Biochemist: The target is a bacterial polymerase nucleotidyl transferase domain-containing protein, and the binder is a nanobody.

Target sequence: MPTPRPTDPILARFRTALAETYGDRLARAVLYGSRARGEAQPDSDYDIAVFLRDMPDRFVEMNRLADLGTAILYETGGVIHALPYPATTYDDVRMPLMHEIRAEGLDL

Starting nanobody: EVQLVESGGGLVQPGRSLTLSCAASGFFFDLDDVGWYRQAPGKQRELVAAIIIKGQYYADSVKGRFTISRDNAKNSIYLQMNSLRPEDTALYYCAAFDHAKLEDYWGQGTQVTVSS

A model of the two together, with the target as the first chain:
């Protein structure tokens, strides 16, 4: 059974921003860490992995995600930590973070 | 250049304990995830335990028996292996991942053999 989407307004806002920014390039966005596990404190960060189908310059996308996170911080007070990955990385069995993301992550 | 060197492997009897160490050199301080992998003969390499920025991971087969730890002051990663079983026999690798650069670093491995 698929994991339900998070209902947190901060995550909903970020999901909208990602869809507007990336469109069809956005393969998947996944919340992980303490908030995905239900262990978060009110001031816990939102850790998000963003999977893109086309990423010729990852530094550009890192800066773009940082800009989106800054906008959300000013709008809501929520702290987004988001990093972009090639879409194929989600299934990488060697990368430890991807084991956590596949096991505990919540799709936005 | 980050270099990882494993040590502490050897031949041990079932039920005994062993501690693996992984000494890192180079620019280790910024590595995001660190972990231990193992590869038994004829099998694919598998992730055994990891320290991830936002948590820890243990393979089901080692939960409750193995503990990973990290000492940043000594630039080292450890795997405490308790209640060892013959199926833990493998070549054990230390690995580290830099998520900002999408780079991975691997050691050459240390052999653990659990046999009577």
């Amino acid at each position: 059974m698929p994991t339900p989407r998070p209902t947190d307004p901060i995550l909903a806002r970020f999901r909208t921003a990602l869809a507007e920014t990336y469109g069809d390039r956005l393969a998947r966005a996944v919340l992980y860490g303490s908030r995905a596990r239900g262990e978060a404190q009110p001031d816990s960060d939102y850790d998000i992995a963003v999977f893109l189908r086309d990423m010729p310059d990852r530094f550009v996308e890192m800066n773009r995600l940082a800009d989106l996170g800054t906008a959300i911080l000013y709008e809501t007070g929520g702290v987004i930590h988001a990093l972009p990955y090639p879409a194929t990385t989600y299934d990488d069995v060697r990368m430890p973070l991807m084991h956590e993301i596949r096991a505990e992550g919540l799709d936005l | 250049e980050v270099q990882l060197v494993e040590s502490g492997g050897g031949l041990v009897q079932p039920g005994r304990s062993l501690t693996l160490s992984c000494a890192a050199s180079g620019f280790f301080f910024d590595l995001d995830d660190v972990g231990w992998y193992r590869q038994a003969p004829g099998k694919q390499r598998e992730l055994v335990a990891a320290i991830i920025i936002k948590g820890q991971y243990y393979a089901d087969s080692v939960k409750g028996r193995f503990t990973i730890s990290r000492d940043n002051a000594k630039n080292s990663i450890y795997l405490q292996m308790n209640s060892l079983r013959p199926e833990d026999t493998a070549l054990y690798y230390c690995a580290a991942f830099d998520h900002a650069k999408l780079e991975d670093y691997w050691g050459q491995g240390t052999q653990v053999t659990v046999s009577s």

Where do they meet?

Structural biologist: The nanobody covers the target's Arg94 and Met95, in a loop, and Pro96, Leu97 and His99, in the adjoining helix. Its CDR2 loop also reaches target Arg37 and Asp47, while CDR3 reaches Arg58 and Tyr85. Numbering is sequential along each chain, not by an antibody scheme. All structures and outcomes here are computed predictions, untested by experiment.

Biochemist: What happens with the binder mutations Tyr57→Gly, Phe97→Leu and Leu102→Tyr?

Structural biologist: Predicted affinity decreases. Originally, binder Tyr57 lies against target His99, Phe97 against target Met95 and Pro96, and Leu102 against target Arg58, Tyr85 and Pro86. The mutant cannot be placed reliably, so the cost of losing the rings at 57 and 97 is only a guess.

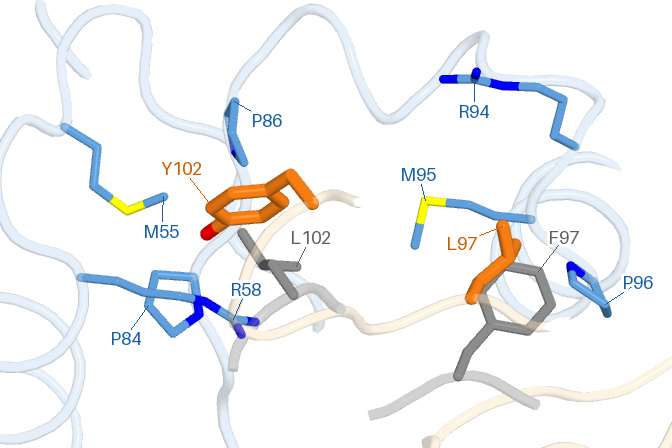
Leu102→Tyr and Phe97→Leu near target Arg58, Pro86 and Pro96, with old side chains gray, new ones orange and target residues blue. Only one of the repeated predictions is pictured each time, with dashes for its possible hydrogen bonds; the text goes by what most predictions agree on, which may be fewer bonds.

Biochemist: And Ala50→Leu, Ile52→Val, Lys54→Arg and Asp104→Glu?

Structural biologist: This mutant ranks lower than the start. There, binder Ala50 and Ile52 touch target Pro96, while Lys54 and Asp104 form salt bridges with target Asp47 and Arg94. Charges are preserved, which suggests a problem of shape, but the new arrangement is uncertain.

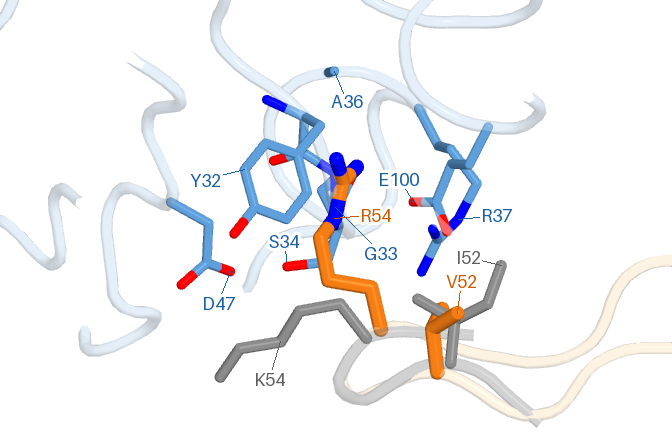
Lys54→Arg and Ile52→Val, overlaid on the earlier pose, with target Arg37, Asp47 and Glu100.

Biochemist: How about Ile52→Val, Phe97→Met, His99→Glu and Leu102→Val?

Structural biologist: The set is computed to be unfavorable. Binder His99, in CDR3, hydrogen-bonds to target Tyr85 and rests on Met95 and Leu97. A carboxylate may suit those nonpolar neighbors poorly, though there is no dependable mutant structure to check.

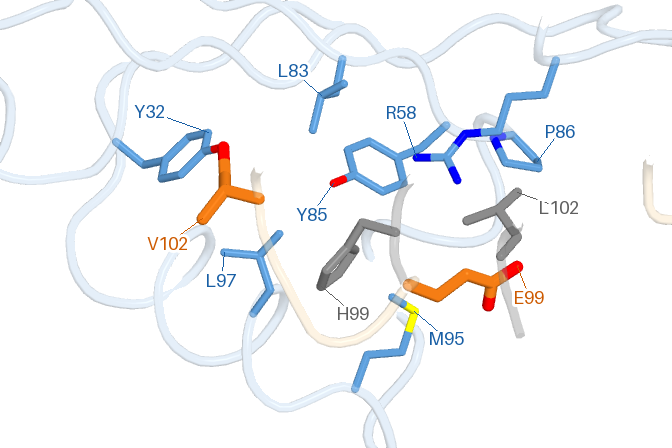
His99→Glu and Leu102→Val beside target Arg58, Tyr85 and Met95.

Biochemist: What about Ile52→Leu, Lys54→Gly, Phe97→Tyr and His99→Asn?

Structural biologist: The modelled interaction gets weaker, so the start remains the parent sequence. Glycine cannot keep the lysine's salt bridge to target Asp47, and tyrosine adds a hydroxyl to the ring that met target Met95 and Pro96. With no trustworthy pose, I cannot single out a cause.

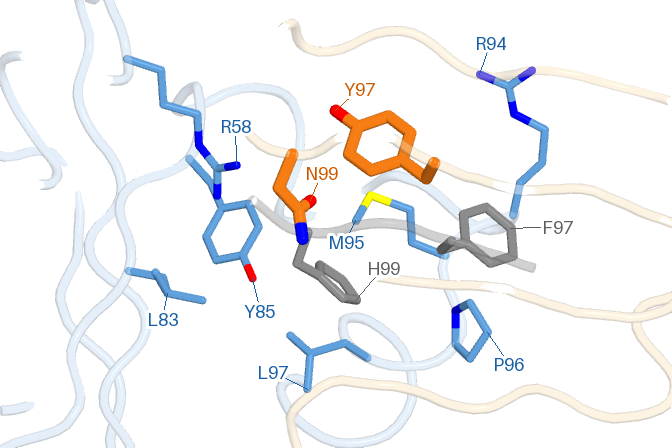
His99→Asn and Phe97→Tyr among target Tyr85, Met95 and Pro96.

Biochemist: And Ile52→Leu, Lys54→Gly, Gly55→Asn and Tyr57→Leu, all in CDR2?

Structural biologist: Predicted affinity increases greatly, and this becomes the parent sequence. Binder Leu52 keeps target Pro96 and Leu97 and also reaches Glu100, which Asn55 now hydrogen-bonds where glycine only grazed it. Binder Gly54 gives up target Tyr32, Gly33 and Asp47 but retains its backbone hydrogen bond to Arg37. Binder Leu57 only brushes the helix. The new contacts with target Glu100 plausibly outweigh the losses, although no mutation is isolated.

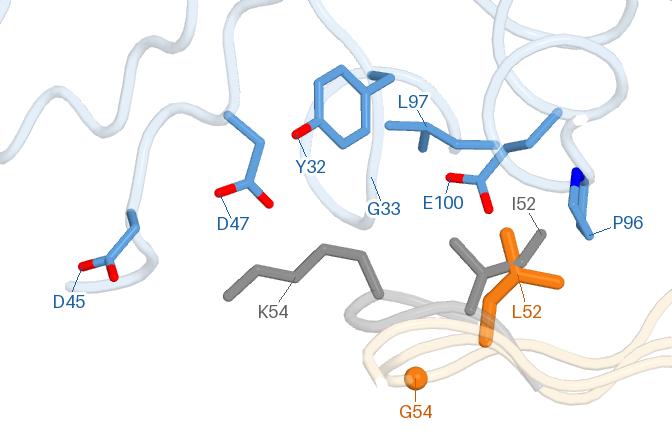
Ile52→Leu and Lys54→Gly with target Asp47, Pro96, Leu97 and Glu100.

Biochemist: What do His99→Asn, Ala100→Val and Leu102→Met do in CDR3?

Structural biologist: They are predicted to boost binding, and all are carried forward. Binder positions 99 and 100 keep their backbone hydrogen bonds to target Arg58, and the valine reaches target Met62. The asparagine loses target Met95, but binder Met102 picks it up in place of Pro86. Flexible methionine may fit this nonpolar patch better, though the credit belongs to the group.

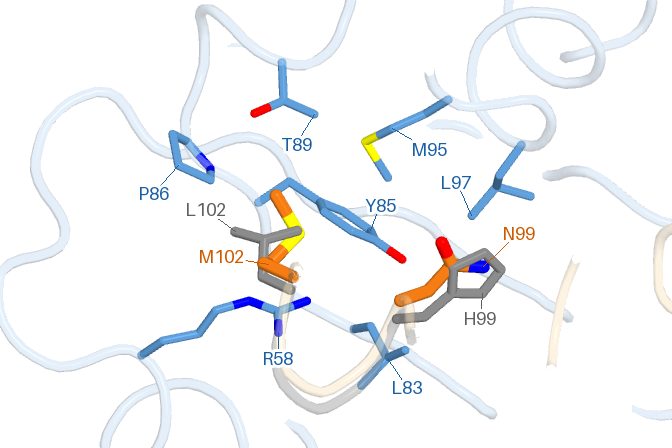
Leu102→Met and His99→Asn near target Arg58, Tyr85 and Met95.

Biochemist: How do Asp33→Thr, Leu52→Asn and Lys101→Asp fare?

Structural biologist: That mutant ranks far lower, and its placement is unresolved. In the parent sequence, Asp33 of CDR1 and Leu52 both lean on target Pro96, while Lys101 skims target Arg58. A polar amide is probably a poor substitute for leucine against proline's hydrocarbon ring.

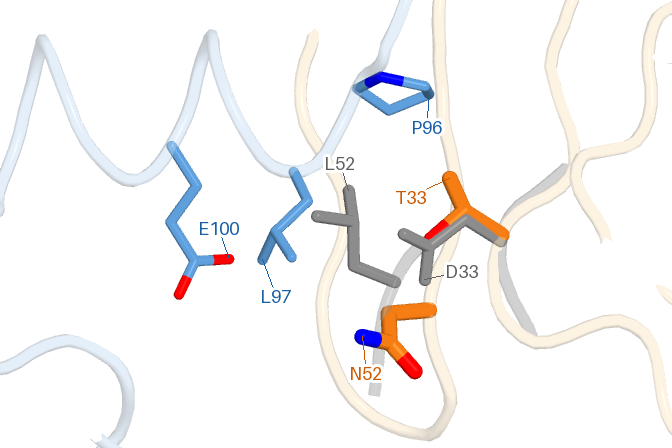
Leu52→Asn and Asp33→Thr, superimposed on the earlier pose, with target Pro96, Leu97 and Glu100.

Biochemist: And Leu52→Ala, Asn55→Gly, Met102→Glu and Asp104→Glu?

Structural biologist: Predicted affinity decreases sharply. No clear pose emerges, but alanine shortens a side chain that covered the target helix, and glycine removes the amide bonded to target Glu100 and Glu104. Binder position 102 also acquires a charge where it met target Tyr85 and Met95, and the acid paired with target Arg94 lengthens. Any of these could contribute.

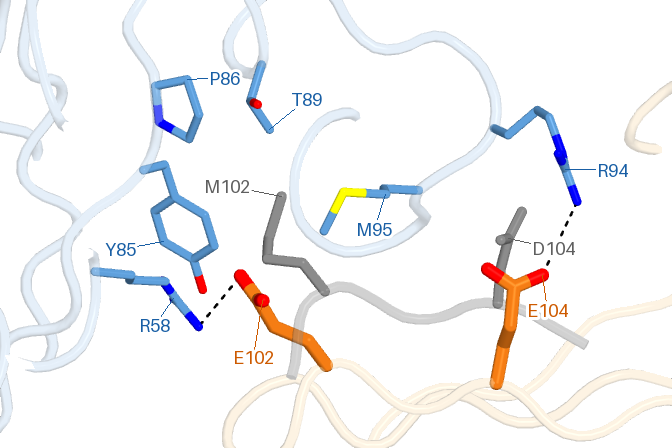
Met102→Glu and Asp104→Glu beside target Tyr85, Arg94 and Met95.

Biochemist: What does Phe97→His do alone?

Structural biologist: It is predicted to diminish binding. Phenylalanine contacts target Arg94, Met95 and Pro96, whereas histidine keeps only the last two. I infer that this surface prefers the larger, less polar ring.

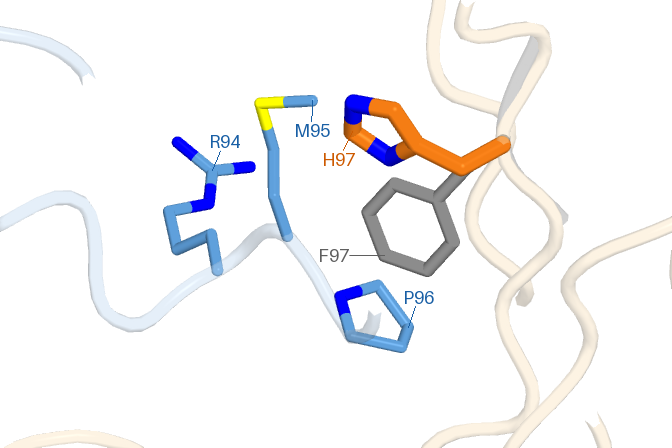
Phe97→His against target Arg94, Met95 and Pro96.

Biochemist: And Ile53→Lys alone?

Structural biologist: The modelled interaction gets stronger, so Lys53 joins the parent sequence. The isoleucine, in CDR2, had no persistent target contact, and lysine just grazes target Arg37 and Asp45. Attraction to nearby acidic residues or better solvation might help, but such faint contacts explain little.

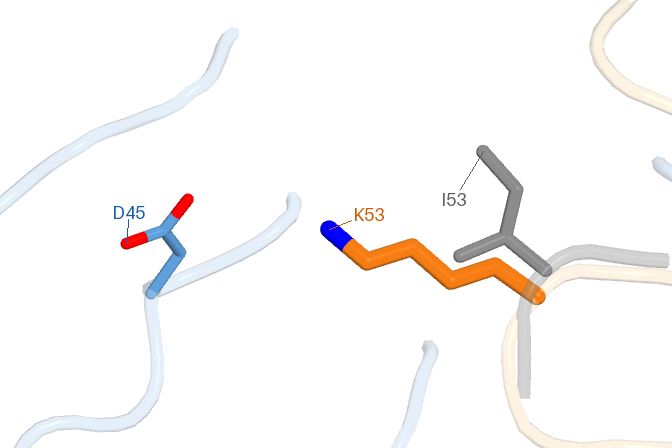
Ile53→Lys near target Asp45.

Biochemist: What about Leu31→Asp, Leu52→Ala, Leu57→Tyr and Phe97→Tyr?

Structural biologist: Together they are computed to be strongly unfavorable. Binder Leu31 had no lasting contact, but Leu52, Leu57 and Phe97 covered much of the target from Arg94 to Glu100. Shrinking one while enlarging two may spoil that fit, though the mutant's geometry is too uncertain to tell.

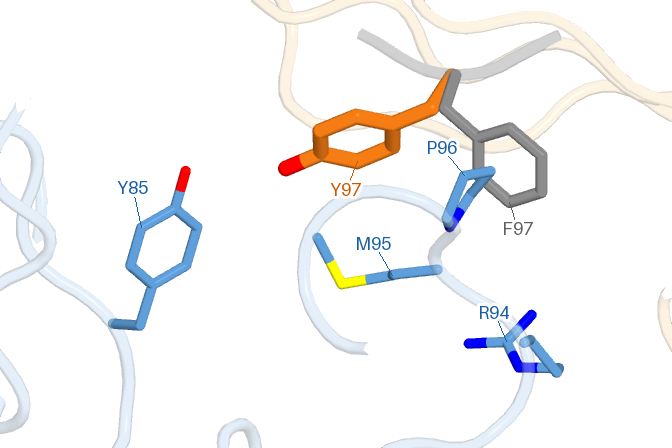
Phe97→Tyr, laid onto the earlier pose, with target Arg94, Met95 and Pro96.

Biochemist: How does Gly54→Glu compare?

Structural biologist: Predicted affinity is essentially unchanged, and glycine stays. The backbone hydrogen bond to target Arg37 survives. Glutamate adds a hydrogen bond to target Ser34 but approaches the negative charge of target Asp47, so the effects may cancel.

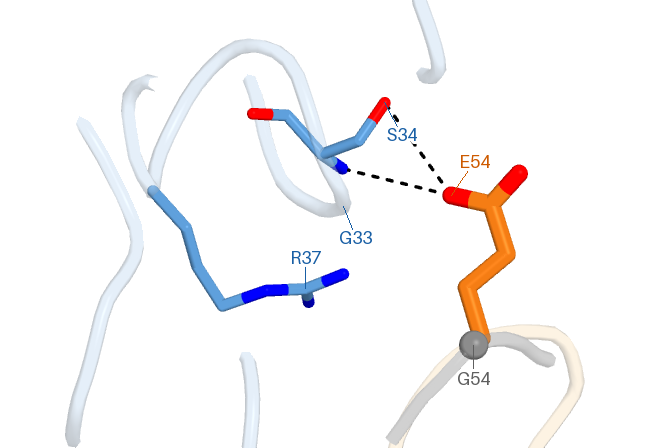
Gly54→Glu beside target Gly33, Ser34 and Arg37.

Biochemist: And Lys53→Asn, Phe97→Trp and Val100→Met?

Structural biologist: The mutant ranks lower. Tryptophan hydrogen-bonds to the backbone of target Arg94, and methionine reaches target Met62. However, binder Tyr37 loses its own bond to that backbone, binder Arg45 comes near the like-charged Arg94, and binder Gly54 and Leu52 lose target Arg37 and Glu100, respectively. Asparagine also lacks the lysine's light contacts. The additions seem to cost more than they bring.

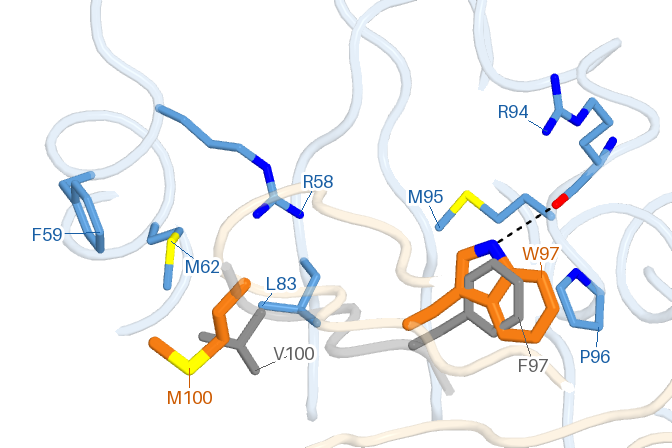
Phe97→Trp and Val100→Met with target Met62, Arg94 and Pro96.

Biochemist: What follows from Leu52→Arg, Gly54→Ala and Leu57→Pro?

Structural biologist: The modelled interaction gets much weaker, with no reliable structure. Arginine brings bulk and charge where leucine met target Pro96 and Leu97. Proline replaces the leucine on target His99 and, like the alanine, restricts the backbone, which might distort CDR2.

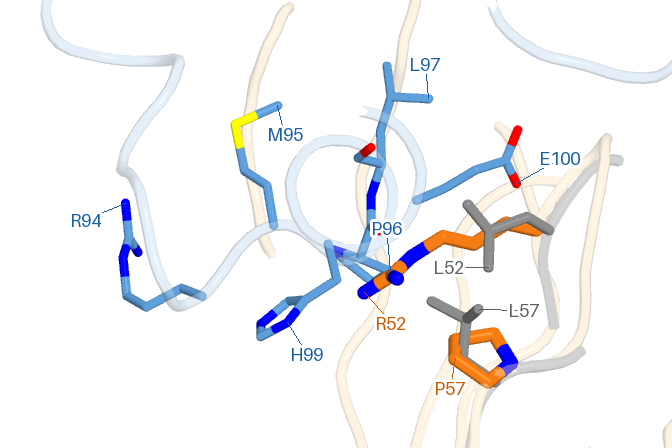
Leu52→Arg and Leu57→Pro, overlaid on the earlier pose, with target Pro96, Leu97 and His99.

Biochemist: And Phe29→Val, Asp32→Tyr and Val34→Met, in CDR1?

Structural biologist: This mutant ranks higher and becomes the parent sequence. None of these positions touches the target consistently, before or after, so contacts do not explain the gain. An indirect effect on loop shape is possible.

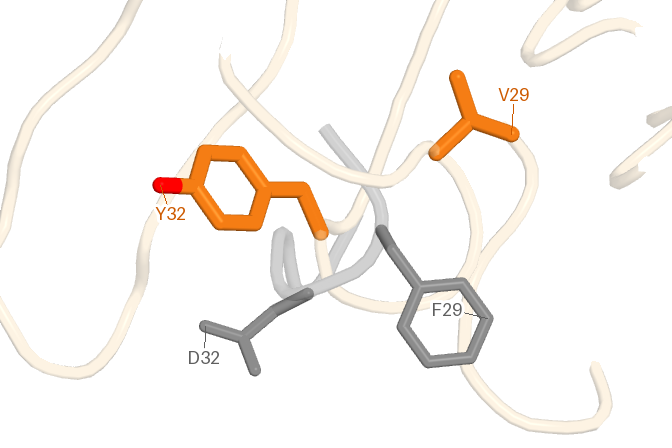
Phe29→Val and Asp32→Tyr, with the old binder laid onto the new pose and no target residue close enough to draw.

Biochemist: How about Asn55→Ser, Phe97→Tyr, Val100→Leu and Lys101→Asn?

Structural biologist: They are predicted to diminish binding greatly. Serine keeps the hydrogen bond to target Glu100 but loses the one to target Glu104, along with asparagine's packing. Tyrosine bonds to the backbone of target Arg94 and, as with tryptophan, binder Arg45 approaches that arginine. Leucine reaches target Met62, and binder position 101 still only skims target Arg58. The shorter reach at 55 and charge repulsion are plausible causes.

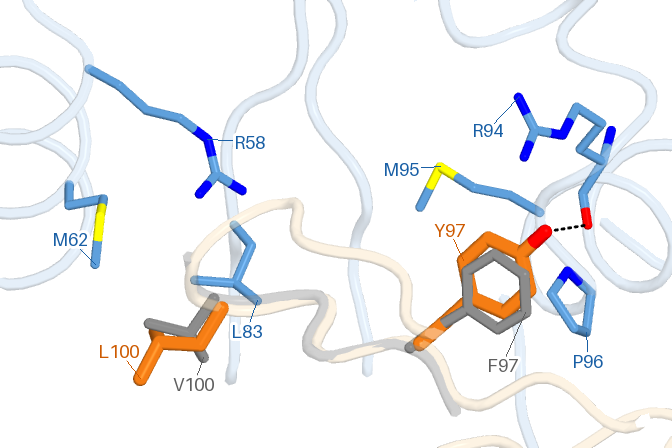
Phe97→Tyr and Val100→Leu near target Arg58, Met62 and Arg94.

Biochemist: What of Leu52→Ile, Phe97→Arg, Val100→Gly and Asp104→Lys?

Structural biologist: Predicted affinity decreases steeply. Binder Phe97 and Asp104 both met target Arg94, the latter through a salt bridge. Making both positive probably repels it, although no credible pose shows this.

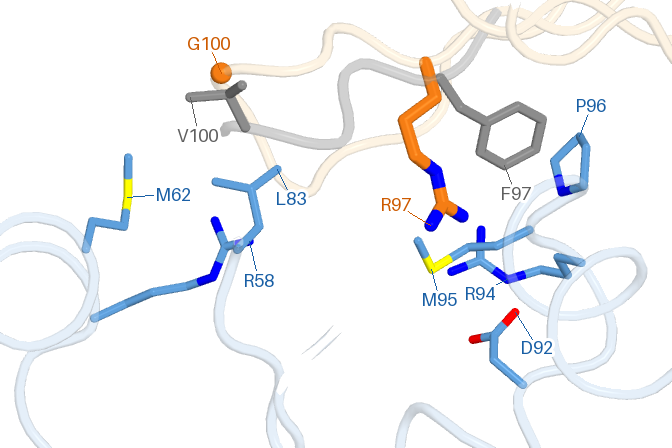
Phe97→Arg and Val100→Gly, superimposed on the earlier pose, with target Arg58, Arg94 and Met95.

Biochemist: And Asp33→Ile, Val100→Gln and Met102→Asn?

Structural biologist: The combination is computed to be highly unfavorable, and its orientation is uncertain. Short, polar asparagine is unlikely to reproduce methionine's contacts with target Arg58, Tyr85 and Met95. Branched isoleucine might crowd target Pro96, and the glutamine's effect cannot be separated out.

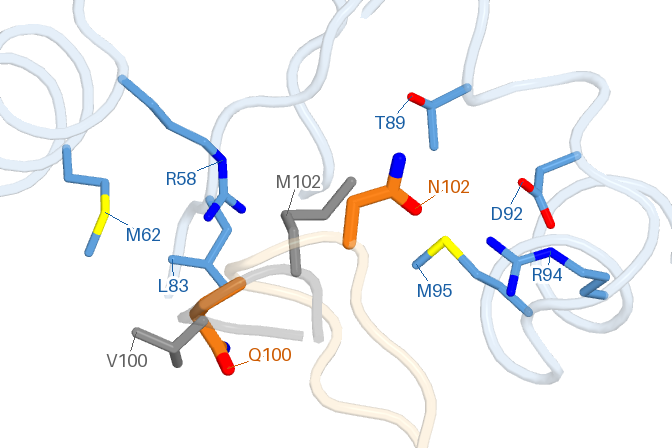
Met102→Asn and Val100→Gln among target Arg58, Met62 and Met95.

Biochemist: Which design ranks highest overall?

Structural biologist: The one carrying Phe29→Val, Asp32→Tyr, Val34→Met, Ile52→Leu, Ile53→Lys, Lys54→Gly, Gly55→Asn, Tyr57→Leu, His99→Asn, Ala100→Val and Leu102→Met. It ranks far above the start. In its confidently predicted interface, binder Lys53 forms a salt bridge with target Asp47, the original partner of Lys54.

Final nanobody: EVQLVESGGGLVQPGRSLTLSCAASGFFVDLYDMGWYRQAPGKQRELVAAILKGNQLYADSVKGRFTISRDNAKNSIYLQMNSLRPEDTALYYCAAFDNVKMEDYWGQGTQVTVSS

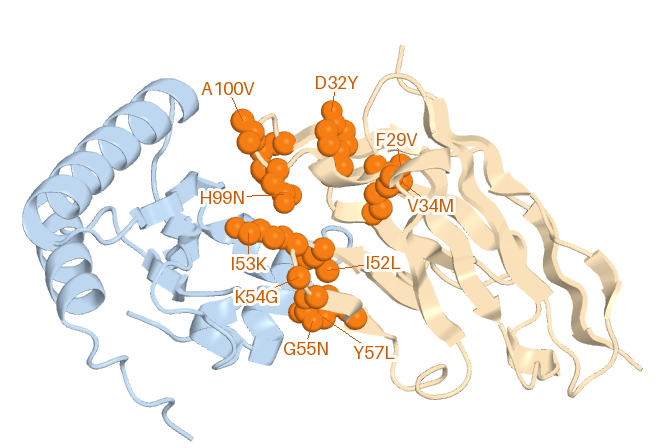
The whole final complex, with the target pale blue, the binder pale orange and side chains that differ from the start as orange spheres.

Biochemist: So what does this target want from a binder?

Structural biologist: The predictions favor nonpolar cover over target Met95, Pro96 and Leu97, supplied by binder Ala50, Leu52, Phe97 and Met102, with Leu47 and Leu57 on target His99. Around that core they favor polar partners: an amide at binder 55 for target Glu100 and Glu104, lysine at 53 near target Asp47, and binder Asp104 and Tyr37 for target Arg94. Binder positions 54, 99 and 100 hold target Arg37 and Arg58 through backbone hydrogen bonds, which several side chains can support.

They disfavor histidine at binder 97, and every combination replacing that phenylalanine also ranks lower, even with an added hydrogen bond. On the weaker evidence of grouped mutations, they also argue against small or polar residues at binder 52, polar ones at 102, and positive charge facing target Arg94.